The target is the Peptidase C39 domain-containing protein from Pseudomonas.

Target sequence: MPKTPMIRQTTSNGCAWACIQMILCSHSFEPTLHLPIIPKKITDGIKKVSIRDLSSTFRLYGLRVRSWWLHEHELKNLTLPSIILFGKNHYAILVETNEQFSLIKDPRRGYLRISKTALDRLFGNIAIEILSNKTRQQSNRHS

Starting nanobody, numbered sequentially along the chain: DVQLVESGGGLVQPGGSLRLSCAASESIVSLGPMAWYRQGPGEQRELVAVIVPAGIANYADSVKGRFTISRDNAKNMVYLLMSNLRPEDTAVYYCNRNSSEPWGQGTQVTVSS

In silico complex, binder last:
């Protein structure tokens, strides 16, 4: 898997589109990936993008996703990178989390290293997990 | 209808360089991510490089470090700069939106002594 790049938002409501682009870079060579035209409401950064629209957009690109309602201590169980609701009405990418710190790629603030306490305070309890076909294939055991 | 026109191919010696161009009939910002593919003789079309609107790219392992994809959103152009070319890079190169149709005519790149 290629590393997830850091992409900043260009408008005040552009965090979702920035997160989508970061994930697409990490998944560029997934066998199921294709690049249809995406609704302008997702890409133009004018209105806030709902969790439903964000998840649906990944599915249009041919990526499998799961949405979770979680407490902060459960984030360690996700396949990373994942998108999290981070602060009020904001999306960011959780790249790594452990007992000491979390690494976040935030379209508004850039690359962040924050404490578990800070993440617990800022996490909005919703995560979107992006699933890899390679991970799925390994767990399904080929004959 | 989105039309994508490739150009800049040619015959080049091993180790040489070429820059391919792709002109789009619509705004490439509106199209989103853009890609270059290639198809060698008797082979399946394969993804070479992808670039997102923010300008960040990813590459097939076979071309990493040698090829550079770029985009000029204002001119509706996508480019592929190919350096240190090898005979294995011989193919028709296509600009497209990964698995999208229609495909253009492509531009032939031939790497031979």
């Amino acid at each position: 898997m290629p590393k997830t790049p850091m992409i900043r938002q260009t408008t005040s409501n552009g965090c979702a589109w920035a997160c989508i682009q970061m994930i697409l870079c990490s998944h560029s060579f997934e066998p199921t990936l294709h690049l249809p035209i995406i609704p302008k409401k997702i890409t133009d950064g004018i209105k806030k993008v709902s969790i439903r629209d964000l998840s649906s957009t990944f599915r249009l690109y041919g990526l499998r996703v799961r949405s979770w309602w979680l407490h902060e201590h459960e984030l360690k169980n996700l396949t990373l990178p994942s998108i999290i609701l981070f602060g009020k009405n904001h999306y960011a990418i959780l790249v790594e989390t452990n007992e000491q710190f979390s690494l976040i790629k935030d379209p508004r603030r850039g690359y962040l290293r924050i404490s578990k306490t800070a993440l617990d305070r800022l996490f909005g309890n919703i995560a979107i997990e992006i699933l890899s076909n390679k991970t799925r294939q390994q767990s399904n055991r080929h004959s | 209808d989105v039309q994508l026109v490739e150009s800049g191919g040619g015959l080049v010696q091993p180790g040489g360089s070429l820059r391919l161009s792709c002109a789009a009939s619509e705004s490439i910002v509106s199209l989103g991510p853009m890609a270059w593919y290639r198809q060698g003789p008797g082979e399946q079309r394969e993804l070479v490089a992808v670039i997102v609107p923010a300008g960040i790219a990813n590459y097939a392992d076979s071309v990493k470090g040698r090829f550079t994809i770029s985009r000029d959103n204002a001119k509706n152009m996508v480019y592929l700069l190919m350096s240190n070319l090898r005979p294995e890079d011989t193919a028709v190169y296509y600009c497209n939106r990964n698995s999208s149709e229609p495909w253009g005519q492509g531009t032939q790149v031939t790497v031979s002594s």

All structures and binding effects described here are computed, and none has been measured.

## Variant 1: P33V + N58G

This variant is predicted to bind much more weakly than the starting design. Originally, binder P33 in CDR1 rests against target L35. Binder N58 in CDR2 hydrogen-bonds to the backbone of target C25 and lies against S28 and F29.

The variant cannot be placed reliably on the target, so there are no new contacts to inspect. Glycine removes the side chain at 58, while valine frees a backbone that proline restrains, and this comparison cannot separate the two effects. The starting design remains the current lead.

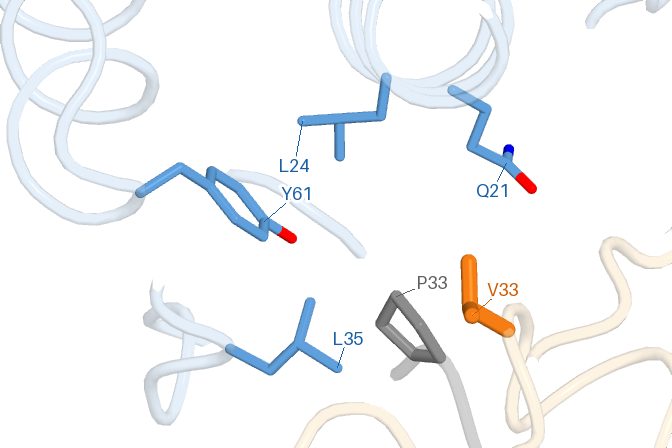
P33V is shown near target Q21, L24, L35 and Y61, with the old side chain in gray, the new one in orange and target residues in blue. Only one of the repeated predictions is pictured each time, with dashes for its possible hydrogen bonds; the text goes by what most predictions agree on, which may be fewer bonds.

## Variant 2: V50F + P53T

Computed binding goes up with these two CDR2 mutations. Binder V50 reaches only target S28, whereas the larger F50 also meets L24, L33 and L35. An aromatic ring is a natural partner for such a cluster of leucines.

Binder P53 lies against the target's helical W17 and Q21, and T53 instead makes a backbone hydrogen bond to Q21. Unlike proline, threonine has a backbone NH to offer. Nearby, binder N58 trades its packing against target S28 and F29 for a hydrogen bond to S28. Either mutation could account for the gain, and both enter the current lead.

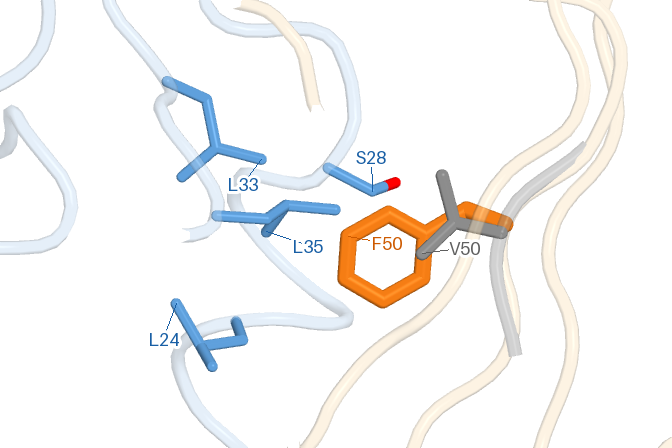
V50F is shown with target L24, S28, L33 and L35.

## Variant 3: A54S + Y59P

The pair sends computed binding sharply down. In the current lead, binder A54 in CDR2 sits against target I7 and hydrogen-bonds through its backbone to Q21. Binder Y59 only grazes target F29.

No dependable bound arrangement emerges for the variant. Serine may be too polar beside an isoleucine, or proline may distort the strand that leads out of CDR2. Both explanations are inferences, and neither mutation is kept.

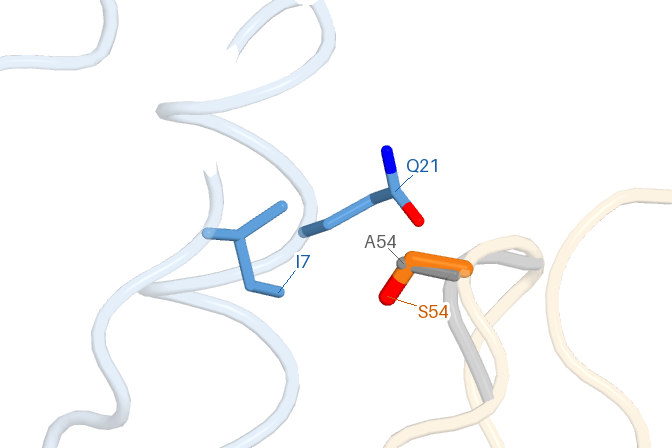
A54S is shown near target I7 and Q21, with the variant laid onto the earlier design's pose.

## Variant 4: N58V + N98S

This variant is predicted to bind more tightly. Binder N58 gives up its hydrogen bonds to target S28 and the C25 backbone, and V58 makes nonpolar contact with P2, C25 and F29. Binder L47, in the framework, also gains contact with target S28, and binder F50 with C25. In CDR3, N98 only brushes target H34 and L35, and S98 has no consistent partner.

Burying nonpolar surface at 58 may be worth more than hydrogen bonds that water can also supply, although a contribution from N98S cannot be excluded. Both mutations join the current lead.

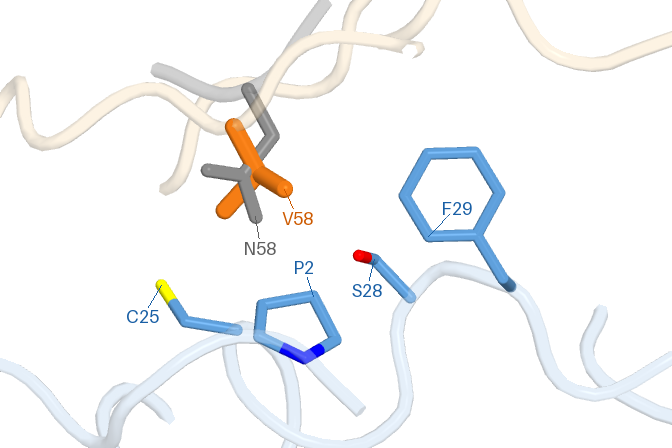
N58V is shown among target P2, C25, S28 and F29.

## Variant 5: I56E

Computed binding goes down steeply. Binder I56 in CDR2 fits against target P5, I7 and C25, a largely nonpolar patch. E56 still reaches P5 and I7 but loses C25.

The likely cost is that a carboxylate must shed water without finding a compensating partner. A side chain can keep most of its neighbours and still suit them poorly. The current lead retains I56.

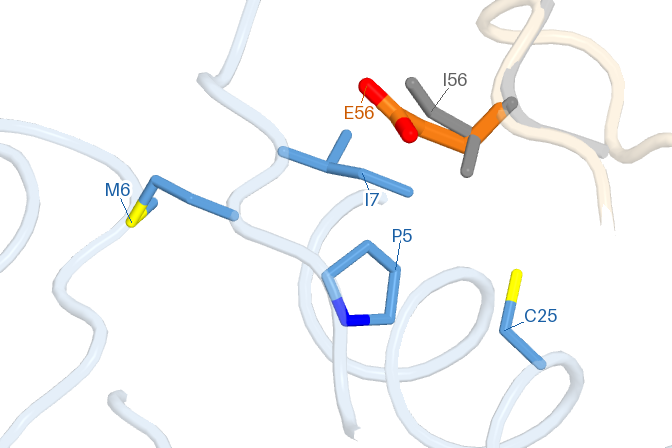
I56E is shown beside target P5, M6, I7 and C25.

## Variant 6: F50Y

With one added hydroxyl, the nanobody is predicted to bind far more weakly. Binder F50 contacts target L24, C25, S28 and L35. Y50 hydrogen-bonds to the L24 backbone and lies against F29 and L35, and the whole binder settles differently.

Binder P33 moves from target L35 to W17, and binder S99 gains a backbone hydrogen bond with target L35. Meanwhile, binder L47 loses target S28 and binder V58 loses P2. Accommodating the hydroxyl apparently costs more than the new hydrogen bonds return, so F50 stays.

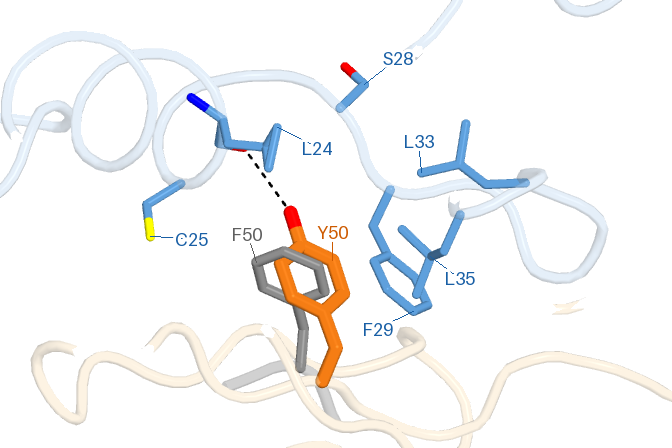
F50Y is shown with target L24, C25, S28, F29, L33 and L35.

## Variant 7: V58G

The result is a large drop in computed binding. Glycine removes the side chain that meets target P2, C25 and F29, and the modelling no longer settles on a credible complex.

Lost packing and a more flexible backbone are both plausible causes. Because this mutation stands alone, it also suggests that glycine at 58 could have been enough to explain variant 1. The current lead keeps V58.

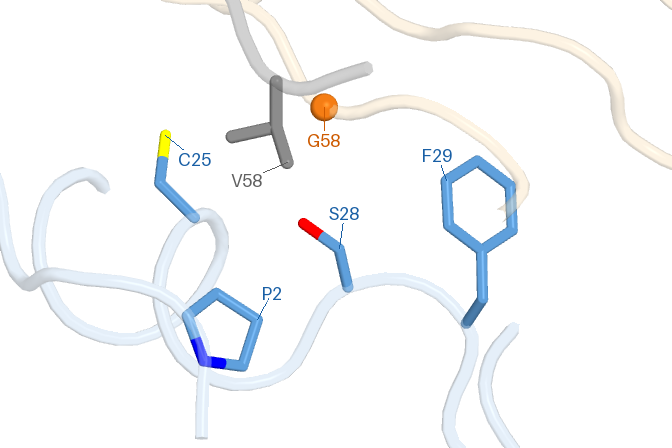
V58G is shown near target P2, C25, S28 and F29.

## Variant 8: A35G + T53K

This combination is predicted to bind much more weakly. Binder A35, at the end of CDR1, makes only marginal contact with target L35, while binder T53 makes its backbone hydrogen bond to target Q21.

The variant's position on the target is too uncertain to interpret. A long, charged lysine may fit badly beside the target helix, and glycine may loosen the nanobody's own structure. The loss cannot be assigned to either one, and both are discarded.

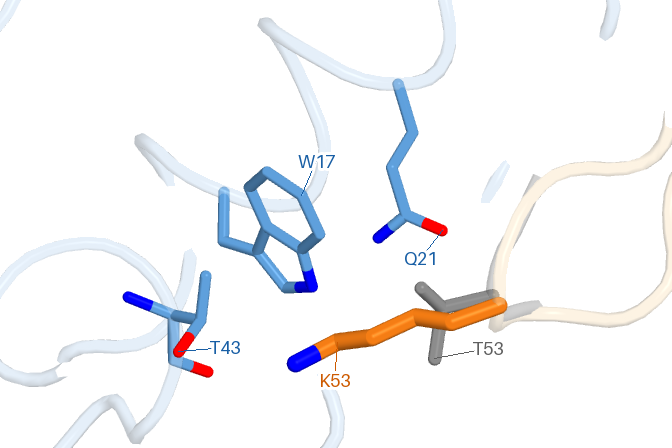
T53K is shown near target W17, Q21 and T43, with the variant laid onto the earlier design's pose.

## Variant 9: P33V + V52I

Computed binding goes down. Binder P33 contacts target L35 and Y61 in the current lead, whereas V33 contacts W17 and L35. In CDR2, V52 touches both Q21 and C25 of the target, but the larger I52 retains only Q21.

The binder repositions, gaining a salt bridge from its E26 to target K40 and contacts from its S30 to target K40 and T43. In exchange, binder F50 loses target L24 and C25, and binder L47 loses S28. With gains and losses spread so widely, this variant alone cannot show which mutation is responsible. The current lead is unchanged.

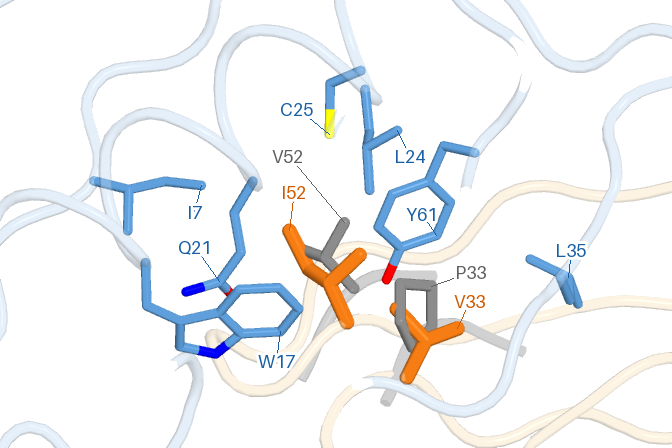
P33V + V52I is shown with target I7, W17, Q21, L24, C25, L35 and Y61.

## Variant 10: S30N

The variant is predicted to bind more weakly. Neither serine nor asparagine at this CDR1 position keeps a lasting contact with the target. Elsewhere, binder S98 picks up target L35 and binder L47 loses target S28.

These small changes do not clearly explain the result. The current lead keeps S30.

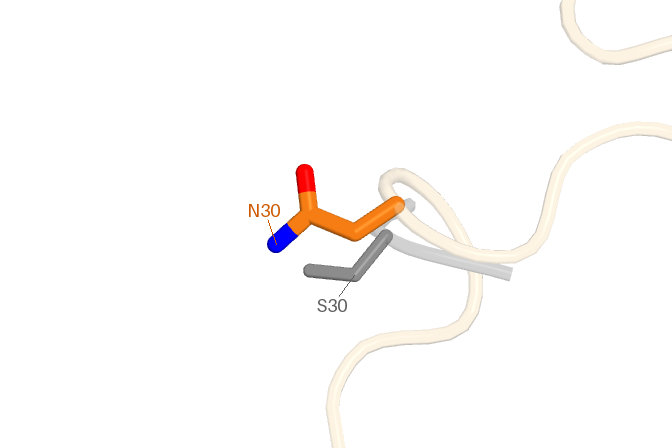
S30N is shown with the old binder laid onto the new pose, and no target residue is close enough to be drawn.

## Variant 11: P33V

On its own, P33V is predicted to make binding tighter. Binder residue 33 leaves target L35 and Y61 for W17, whose broad ring offers valine a good nonpolar surface. As the binder reorients, its S30 comes against target K40 and forms a backbone hydrogen bond to T43. Binder L47 moves from target S28 to L35, and binder F50 loses L24 and C25.

The benefit probably reflects this new seating as a whole. Variant 9 differs from this one only by V52I, which identifies isoleucine at 52 as the liability there, perhaps because the site has no room for another carbon. P33V becomes part of the current lead.

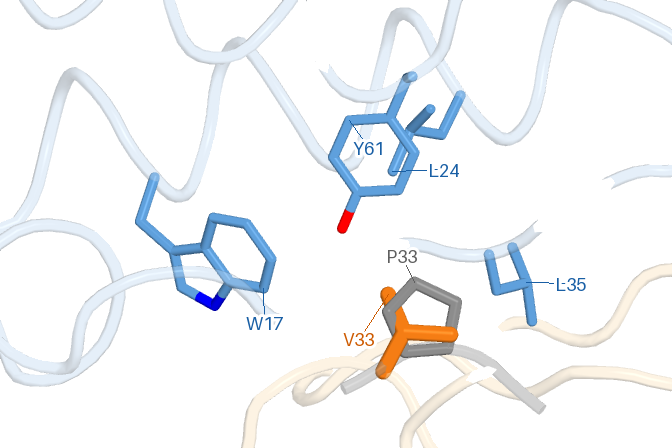
P33V is shown with target W17, L24, L35 and Y61.

## Variant 12: I56K + R97Q

Computed binding falls a long way. Like glutamate before it, lysine at binder position 56 keeps target P5 and I7 but loses C25. In CDR3, both R97 and its replacement Q97 lie against target I37.

An effect of R97Q remains possible. Still, opposite charges at 56 now accompany the same lost contact and a similarly large decline, which suggests that this patch needs a nonpolar partner. Neither mutation is carried forward.

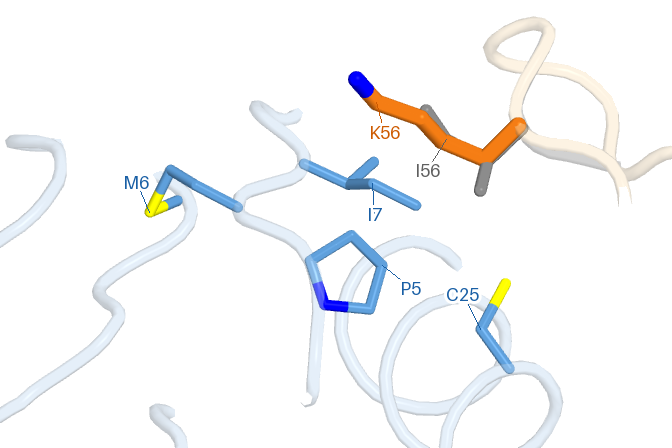
I56K is shown beside target P5, M6, I7 and C25.

## Variant 13: S30Y + R97M

These mutations are predicted to weaken binding. Binder Y30 preserves the backbone hydrogen bond to target T43, but its side chain meets D44 where serine meets K40. Binder M97 loses arginine's contact with target I37 and only skims P36.

A backbone bond can survive a large change of side chain, as it does here. The decline could come from either lost side-chain contact, and the current lead keeps S30 and R97.

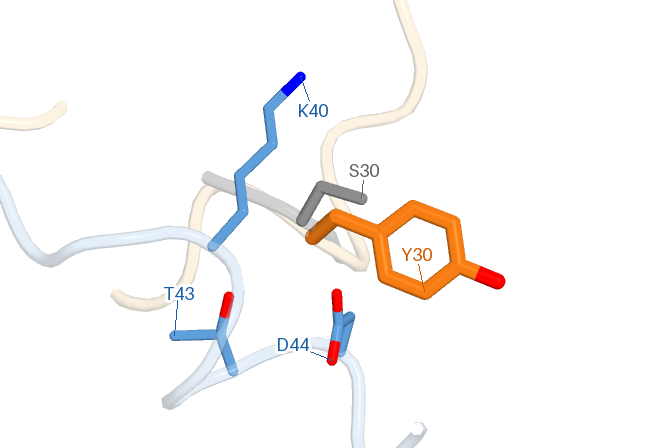
S30Y is shown with target K40, T43 and D44.

## Variant 14: V52T

Despite the similar shapes of the two residues, computed binding goes down sharply. Binder T52 stays against target Q21 and adds a hydrogen bond to it, but loses valine's contact with C25. Binder T53 loses its own backbone bond to Q21, and binder S30 detaches from target K40 and T43.

New contacts from binder E46 to target P31, and from binder F50 to target L35 and Y61, do not compensate. Both isoleucine and threonine at 52 lose C25, suggesting that size and polarity each matter here. V52 stays.

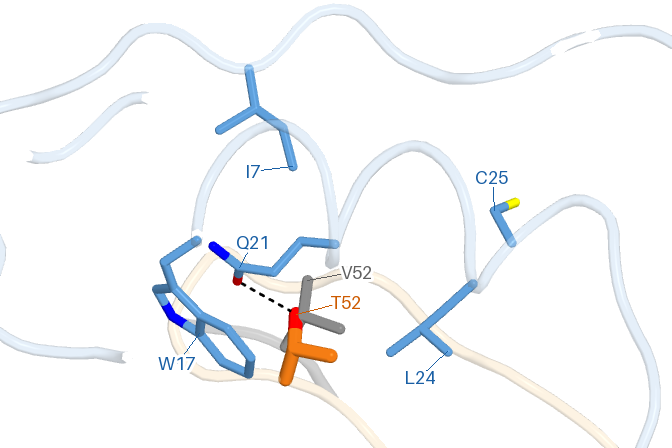
V52T is shown among target I7, W17, Q21, L24 and C25.

## Variant 15: A35L + S100N

This variant is predicted to bind far more weakly. Leucine at binder position 35 turns a marginal contact with target L35 into a firm one. In CDR3, S100 only grazes target I37, whereas N100 rests against P36.

Binder F50 gains target S28 and L35, and binder V58 gains S28. However, binder L47 loses target L35, and binder S30 again loses K40 and T43. The added bulk may disturb the overall seating, though the two mutations cannot be judged separately. Neither is kept.

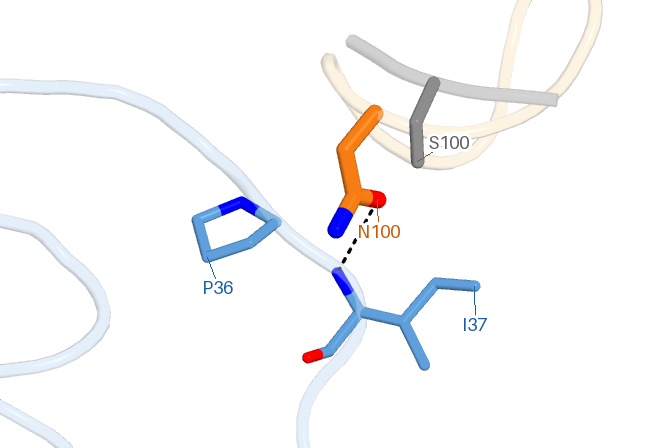
S100N is shown near target P36 and I37.

## The final design and the target's preferences

The best design is variant 11, which carries P33V + V50F + P53T + N58V + N98S. It is predicted to bind much more tightly than the starting nanobody, and its interface is modelled with confidence.

Final sequence: DVQLVESGGGLVQPGGSLRLSCAASESIVSLGVMAWYRQGPGEQRELVAFIVTAGIAVYADSVKGRFTISRDNAKNMVYLLMSNLRPEDTAVYYCNRSSSEPWGQGTQVTVSS

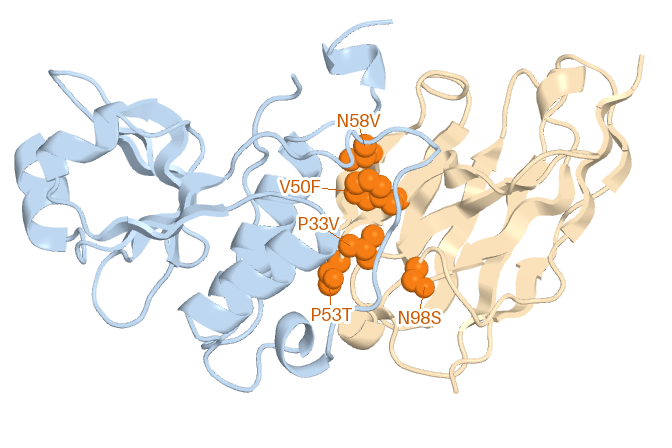
The whole final complex is shown with the target in pale blue, the binder in pale orange and the side chains that differ from the start as orange spheres.

The predictions favor a closely fitted, mostly nonpolar CDR2. Binder V52 meets target Q21 and C25, I56 covers P5, I7 and C25, and V58 also rests on C25. Position 50 favors phenylalanine, which in the final model lies against target F29 and L33. Binder T53 and A54 both hydrogen-bond through their backbones to target Q21, and T53 also bonds to W17, although neither position is tested alone.

Around this core, the predictions favor valine at binder position 33 against target W17, with S30 beside K40 and T43 and E26 forming a salt bridge to K40. Framework L47 meets target P31, L33 and L35. In CDR3, R97 and S98 lie against target I37, while S99 touches H34 and hydrogen-bonds to the backbone of target L35.

The changes to avoid, as computed, are charge at binder position 56, glycine at 58, an added hydroxyl at 50, a larger or more polar residue at 52, and asparagine at 30. Above all, the predictions favor preserving the nonpolar fit around target C25, even where a substitution offers a new hydrogen bond.